# Mutating a minibinder against 3-deoxy-D-manno-octulosonate 8-phosphate phosphatase

Our target is bacterial 3-deoxy-D-manno-octulosonate 8-phosphate phosphatase.

Target sequence: MFATDVDGVLTDAGMYYSESGDEWKKFNTHDGMGIKLLQKAGILTAIITQESTKIVMRRAQKLTIPEVHQGVYDKLAVLKELIARHGLSMDQVAYIGDDVNDLQALGAVGFSAAPADGMPPVLKTVRYVCKKKGGEGAVREVADLILAARQPR

Starting minibinder: QRERARLEEELERIRARHLLFEIGFRPTPGNSYRYRGVDLNELEATSSPAEVRRFFDNAEAELERALQ

Modelled complex:
């Protein structure tokens, strides 16, 4: 399973607000392709995020992400439920996160990763620090590593 | 040429698989990679960590020599 946070991972942690009450997020097309390639290889993909927005749902629907969990404070509890339902163990989970609300989940998974610009406590904890930043291909970088290790040419 | 590009791709794949082994990420069973007739999913499941690491080290050294 490949699970990802949104803000600071799929995005650059920039928050765009308007005076009319609109919110915007910028996603990276290379990350989107990475997620599609993981799915083509038969890997379950998931979003687990503390915020709850229609923006995230729209992105997940466009990418056909089967597991979308918004408004999540206890990300480890959601991960435990997900792996139990899908017959997986934690060493079959890759999780990419960037901030302290990811630490419990990152500590439990087999493949813990963070974008290059992740927060210092996260960078010290994860098994893999990306060369790419959040929203700038960090998700694609992790996806490519998983795919390179699995598919013969 | 074509042989060099193939060897370079194979080395990248072996290095990626070796890295994920050292991290402790267990791949799902569906996409086994074979190197010189050895199924790497089966190797990792049936061999000691030291034996698996030695296999990767030997494979990398062999491919690196072929690329010199």
């Amino acid at each position: 399973m490949f699970a990802t946070d949104v803000d600071g991972v799929l995005t650059d942690a920039g928050m765009y607000y308007s005076e009319s009450g609109d919110e915007w997020k910028k996603f990276n097309t290379h990350d989107g392709m990475g997620i599609k390639l993981l799915q083509k290889a038969g890997i379950l993909t998931a979003i687990i995020t503390q915020e709850s927005t229609k923006i995230v749902m729209r992105r997940a629907q466009k990418l056909t992400i089967p597991e979308v969990h918004q408004g999540v404070y206890d990300k480890l509890a959601v991960l435990k439920e997900l792996i139990a339902r899908h017959g997986l163990s934690m060493d079959q989970v890759a999780y990419i996160g960037d901030d302290v609300n990811d630490l419990q989940a990152l500590g439990a998974v087999g493949f813990s990763a963070a974008p290059a610009d992740g927060m210092p406590p996260v960078l010290k904890t994860v098994r893999y620090v990306c060369k790419k930043k959040g929203g700038e291909g960090a998700v694609r970088e992790v996806a490519d590593l998983i795919l390179a290790a699995r598919q013969p040419r | 040429q074509r042989e060099r590009a193939r060897l370079e791709e194979e080395l990248e794949r072996i290095r990626a698989r070796h890295l994920l082994f050292e991290i402790g990420f267990r791949p799902t069973p569906g996409n086994s990679y074979r190197y010189r007739g050895v199924d790497l999913n089966e190797l990792e499941a049936t061999s000691s960590p030291a034996e698996v690491r030695r296999f990767f080290d030997n494979a990398e050294a062999e491919l690196e020599r072929a690329l010199q």

Every structure here is computed, and every binding outcome is judged from those models rather than measured.

## 1. Positions 9 and 27

We begin by changing the binder's glutamate 9 to arginine and proline 27 to phenylalanine, and the predicted gain is large. The starting design has no reliable placement on the target, but this mutant docks with Phe27, in a loop, against the target's Ala149. Arg9, in the first helix, makes no lasting contact.

An aromatic ring plausibly covers a small alanine better than proline can, though the mutations arrive together and neither can claim the credit. This becomes the working design.

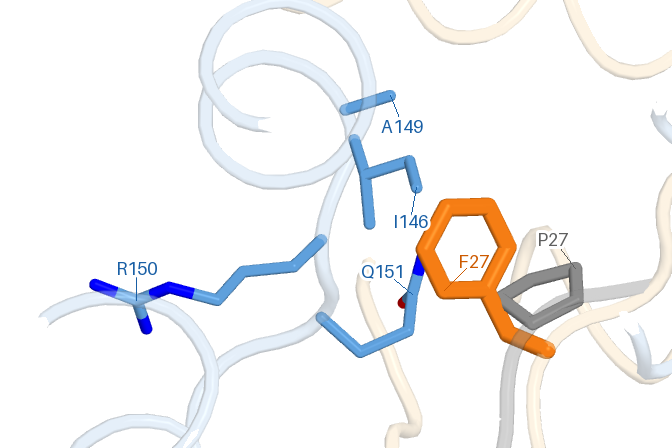
Proline 27 to phenylalanine near Ile146, Ala149 and Arg150, with the old side chain gray, the new one orange and target residues blue. Throughout, dashed lines are the polar contacts of just the one model drawn; the text goes by what most predictions agree on, which may be fewer bonds.

## 2. Position 25

Now take phenylalanine 25 to aspartate. The modelled interaction gets much weaker. In the working design, this loop residue rests on the target's Gln92, Val93, Ala94 and Phe111; the mutant has no dependable pose. Burying a charge on such a largely nonpolar patch is probably costly, so we keep Phe25.

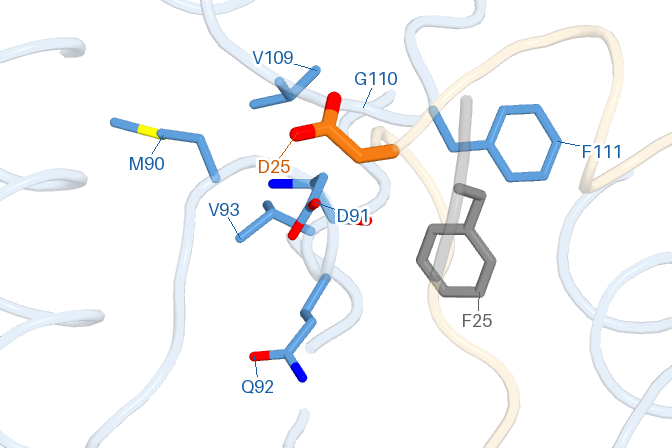
Phenylalanine 25 to aspartate, laid onto the earlier design's pose, near the target's Gln92, Val93 and Phe111.

## 3. Positions 25 and 31

Changing phenylalanine 25 to valine along with asparagine 31 to methionine is computed to be strongly unfavorable. Again the binder finds no convincing position. Valine is nonpolar, but may be too short to span the patch that Phe25 covers. The loop residue Asn31 only grazes the target's Gln151 beforehand, yet we cannot rule out a cost from methionine. Both mutations are dropped.

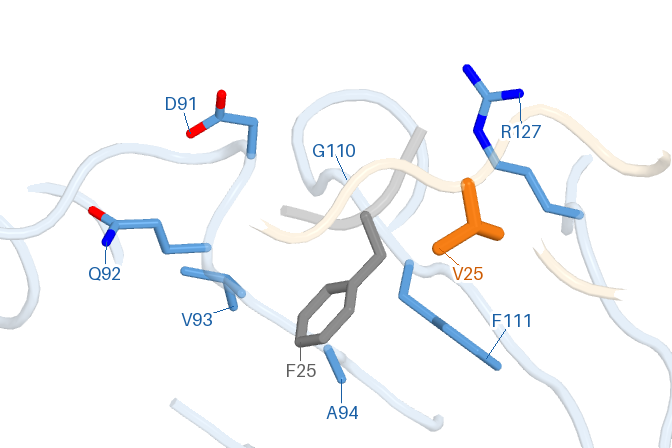
Phenylalanine 25 to valine, with the target's Gln92, Val93, Ala94 and Phe111.

## 4. Positions 23 and 58

With isoleucine 23 to leucine and asparagine 58 to aspartate, predicted affinity increases. Position 23, in the first helix, keeps the same partners: it lies against the target's Phe111, Arg127 and Tyr128, with a backbone hydrogen bond to Arg127. Position 58, in the third helix, has no persistent contact before or after.

Elsewhere, the binder's Tyr33 picks up the target's Arg150, while its Leu19 leaves the target's Leu145. Leucine generally suits a helix better than isoleucine, which may help, but this pair does not isolate it. We carry both mutations forward.

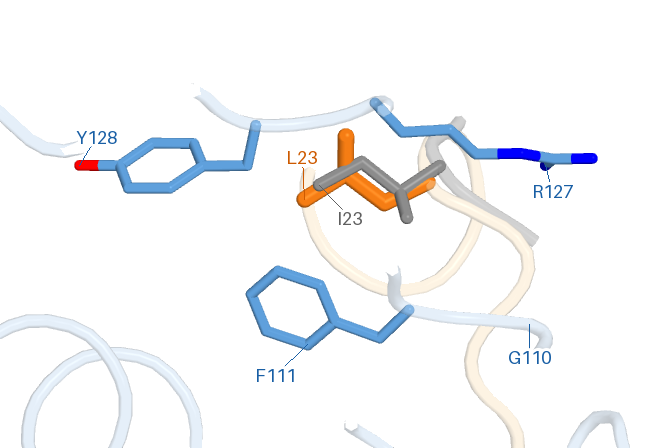
Isoleucine 23 to leucine beside the target's Phe111, Arg127 and Tyr128.

## 5. Position 31

Asparagine 31 to glutamine gives a predicted loss. In the current working design, Asn31 hydrogen bonds to the target's Ala41 backbone and to Arg150. Glutamine bonds to the backbone of Gly42 instead. The binder's Tyr33 also comes off Arg150, and its Arg34 loses a backbone hydrogen bond to the target's Gln151.

The amide is the same, just one carbon farther out, so reach seems to matter here. Asn31 stays.

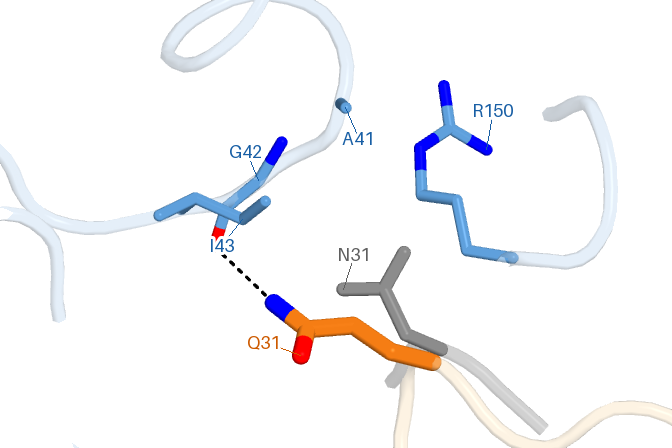
Asparagine 31 to glutamine among the target's Ala41, Gly42, Ile43 and Arg150.

## 6. Positions 23 and 33

Next come leucine 23 to glutamine and tyrosine 33 to arginine, and predicted affinity decreases sharply. The mutant cannot be placed with confidence. Glutamine puts a polar group where leucine meets the target's Phe111, Arg127 and Tyr128. Arginine replaces a loop ring lying on the target's Ala149, Arg150 and Gln151, bringing like charges together. Either could be responsible, and we keep neither.

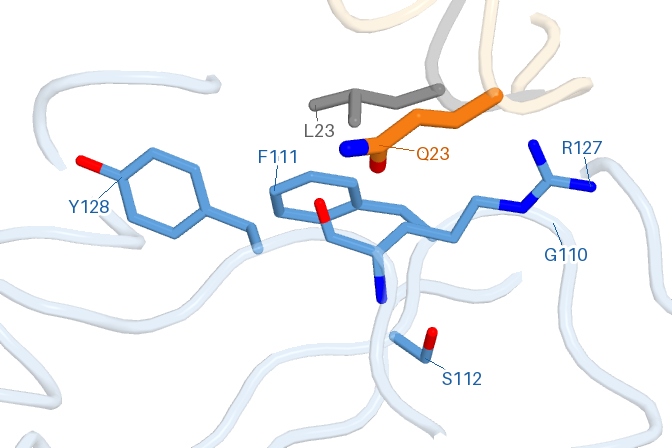
Leucine 23 to glutamine near the target's Phe111, Arg127 and Tyr128.

## 7. Position 28

When we change threonine 28 to glycine, the modelled interaction gets much stronger. Threonine only brushes the target's Leu88 and Gln92, and glycine just brushes Gln92, so direct contacts don't explain the result.

Glycine allows backbone angles that threonine resists, and perhaps that lets the loop seat its other residues better. This mutant is our new working design.

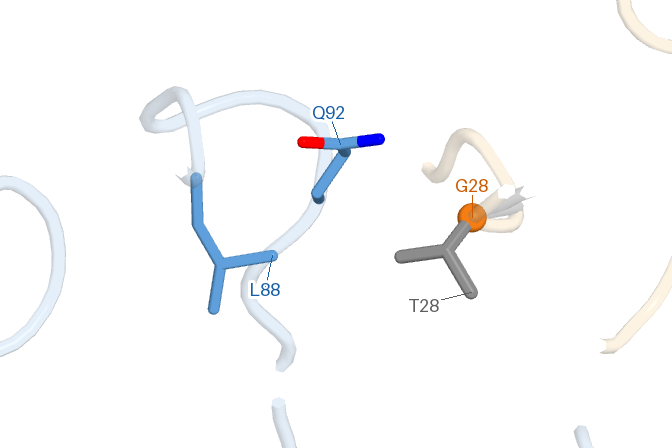
Threonine 28 to glycine, with the target's Leu88 and Gln92.

## 8. Position 27

Phenylalanine 27 to leucine brings a large predicted loss. The ring touches the target's Ile146 and Ala149, whereas leucine reaches only Ala149. The binder's Leu20 loses the target's Leu145 and Ile146, and its Asn31 loses the hydrogen bond to Ala41.

There are additions: the binder's Phe25 meets Ile146, and its Leu23 forms a backbone hydrogen bond to Arg127. They evidently don't compensate. This site appears to need the ring's breadth, and Phe27 remains.

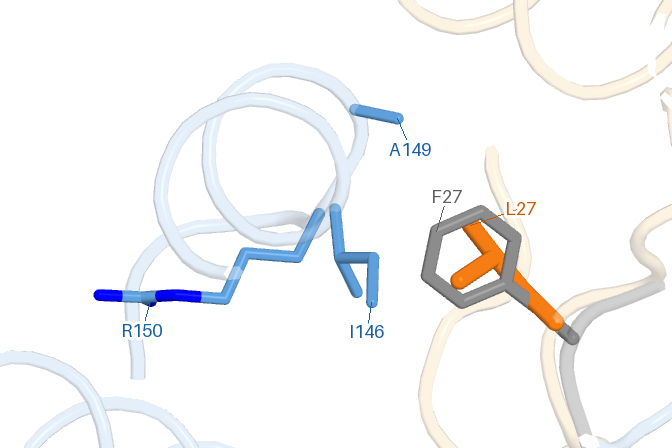
Phenylalanine 27 to leucine against the target's Ile146, Ala149 and Arg150.

## 9. Position 23

What about leucine 23 to methionine? It is computed to be highly unfavorable. Methionine keeps the target's Phe111, Arg127 and Tyr128, and adds the backbone hydrogen bond to Arg127 that the working design now lacks. But the binder's Leu20 parts from Ile146, and its Asn31 no longer bonds to Ala41.

A longer, more flexible side chain may shift how the whole helix sits. We stay with leucine.

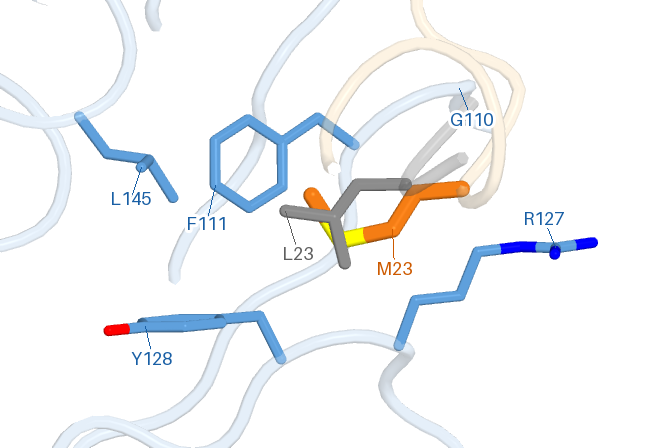
Leucine 23 to methionine beside the target's Phe111, Arg127, Tyr128 and Leu145.

## 10. Position 34

For arginine 34 to tryptophan, predicted affinity decreases. This loop position holds the target's Gln151 through a backbone hydrogen bond, which survives the swap. The binder's Phe27 gains contact with Arg150, while its Asn31 lets go of Ala41. The bulky ring finds no new partner and may disturb the loop, so Arg34 is retained.

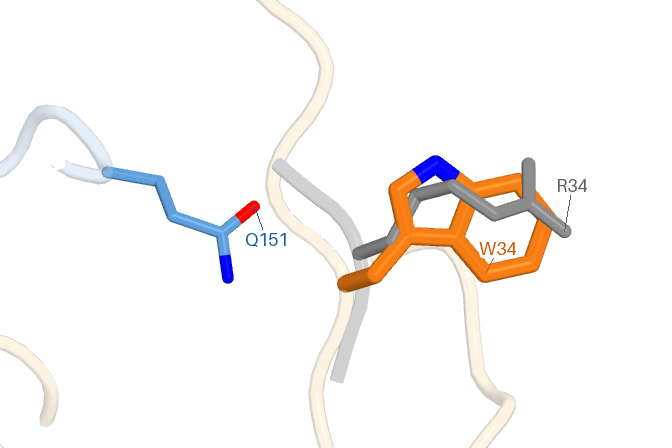
Arginine 34 to tryptophan next to the target's Gln151.

## 11. Positions 23 and 31

Combining leucine 23 to isoleucine with asparagine 31 to glutamine makes the modelled interaction far weaker. Isoleucine keeps the target's Phe111 and Arg127, gaining a backbone hydrogen bond to the latter, but misses Tyr128. Glutamine leans on the target's Ile43 and Arg150 without asparagine's hydrogen bonds, and the binder's Arg34 loses its bond to Gln151.

The binder's Leu19 newly touches Tyr128 and Leu145, and its Phe27 touches Arg150. Extra packing seems a poor trade for the loop's hydrogen bonds, though the blame cannot be divided here. The working design stands.

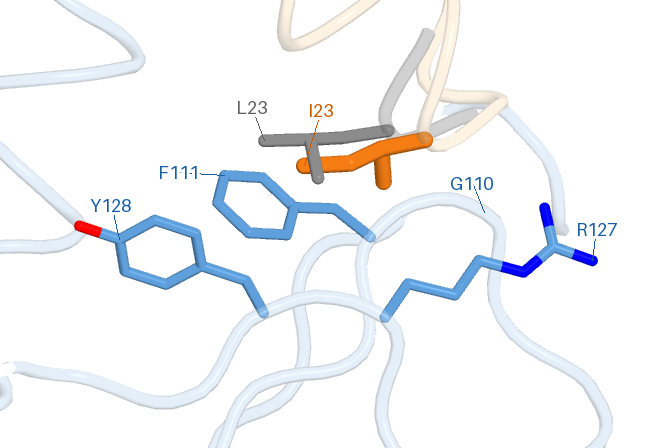
Leucine 23 to isoleucine near the target's Phe111, Arg127 and Tyr128.

## 12. Positions 13 and 27

Arginine 13 to aspartate, paired with phenylalanine 27 to methionine, produces a steep predicted loss. No trustworthy pose remains. Arg13, in the first helix, normally lies on the target's Pro152, which a short aspartate might not reach. Methionine lacks the flat face that Phe27 presents to the target's Ile146 and Ala149. That echoes the leucine result, although either mutation could contribute. We discard both.

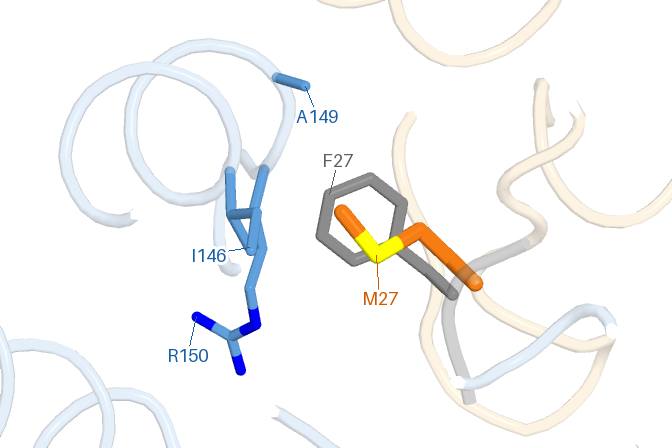
Phenylalanine 27 to methionine near the target's Ile146, Ala149 and Arg150.

## 13. Position 23

Here is leucine 23 to isoleucine on its own, and it is computed to be unfavorable. Isoleucine retains the target's Phe111, Arg127 and Tyr128 and adds the backbone bond to Arg127. The binder's Phe27 gains Arg150, but its Asn31 again loses Ala41.

So even moving a branch on this side chain matters, which suggests that leucine helped in mutant 4. The loss is smaller than in mutant 11, implying that Gln31 adds a cost there. Leu23 stays.

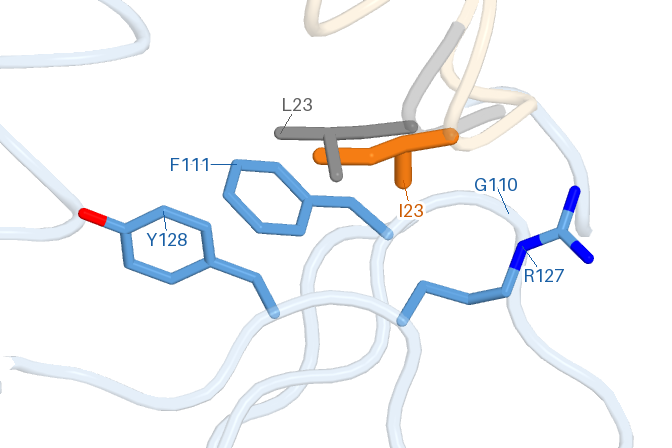
Leucine 23 to isoleucine, with the target's Phe111, Arg127 and Tyr128.

## 14. Position 26

With arginine 26 to asparagine, predicted affinity decreases greatly. Arg26, in the loop, lies against the target's Asp91, and their backbones share a hydrogen bond. Asparagine preserves that, adds another hydrogen bond to Asp91 and touches Gln92, while the binder's Asn31 loses Ala41.

Notice that more local contacts need not mean a better prediction. Removing a positive charge beside an aspartate may be the cost. We keep arginine.

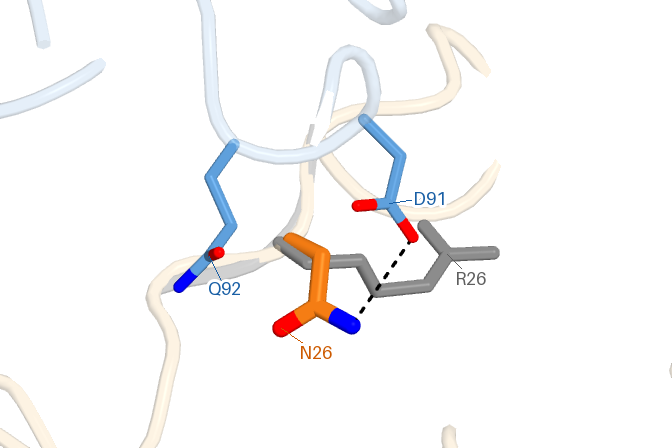
Arginine 26 to asparagine beside the target's Asp91 and Gln92.

## 15. Positions 26 and 34

Changing arginine 26 to valine and arginine 34 to lysine leaves the modelled interaction much weaker. The binder has no settled pose, so we cannot trace the backbone bonds to the target's Asp91 and Gln151. Lysine conserves the charge, while valine removes it and restricts the backbone. That makes valine the likelier cause, though this is only an inference. Neither is adopted.

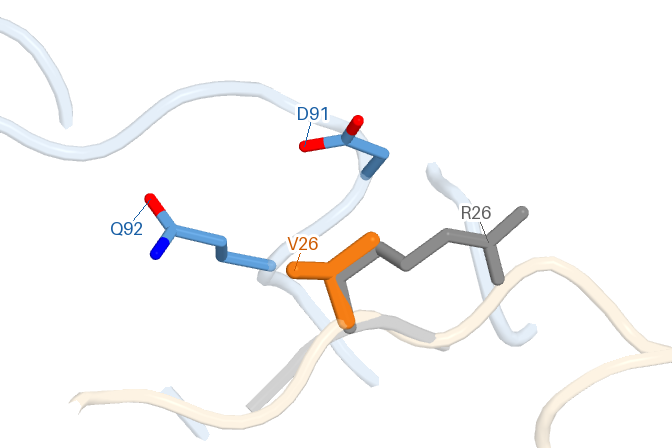
Arginine 26 to valine near the target's Asp91 and Gln92.

## 16. Position 23

Leucine 23 to histidine is a large predicted loss. Leucine's contacts with the target's Phe111, Arg127 and Tyr128 give way to an uncertain placement. A flat, polar ring probably fits poorly where even other nonpolar side chains fall short. The working design is unchanged.

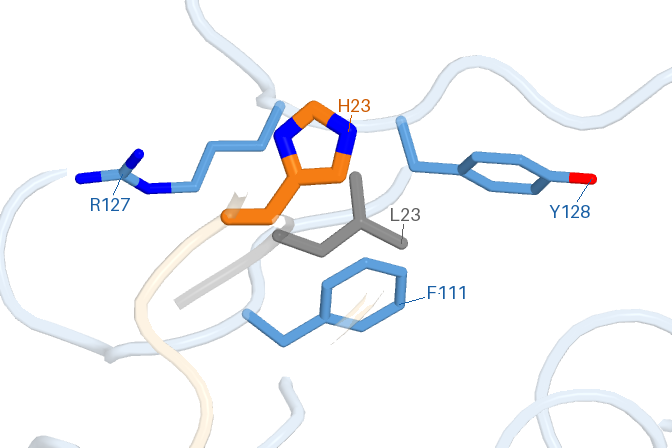
Leucine 23 to histidine among the target's Phe111, Arg127 and Tyr128.

## What the target wants

The best design is mutant 7, carrying Arg9, Leu23, Phe27, Gly28 and Asp58. Its interface is confidently modelled, and its predicted gain over the start is large.

Final sequence: QRERARLERELERIRARHLLFELGFRFGPGNSYRYRGVDLNELEATSSPAEVRRFFDDAEAELERALQ

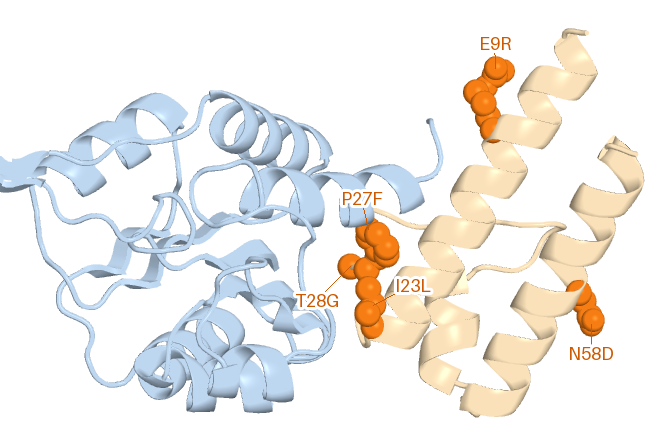
The whole final complex, with the target pale blue, the binder pale orange and side chains that differ from the start as orange spheres.

The predictions favor a nonpolar center with closely matched shapes. That means leucine at binder position 23 against the target's Phe111, Arg127 and Tyr128, phenylalanine at 25 over Gln92, Val93, Ala94 and Phe111, and phenylalanine at 27 on Ile146 and Ala149. The binder's Ala16, Arg17 and Leu20 also cover the target helix around Ala149, though they are never varied.

Around that center, the models favor arginine at binder position 26 beside the target's Asp91, glycine at 28, and asparagine at 31 bridging Ala41 and Arg150. The binder's Tyr33 and Arg34 hold the stretch around Gln151, and its Arg13 rests on Pro152.

The predictions argue against polar or reshaped side chains at 23, smaller ones at 25 and 27, an uncharged residue at 26, a longer one at 31 and tryptophan at 34. Above all, watch the whole interface: several mutants that add a contact also lose the bond from the binder's Asn31 to the target's Ala41, and their predicted affinity decreases.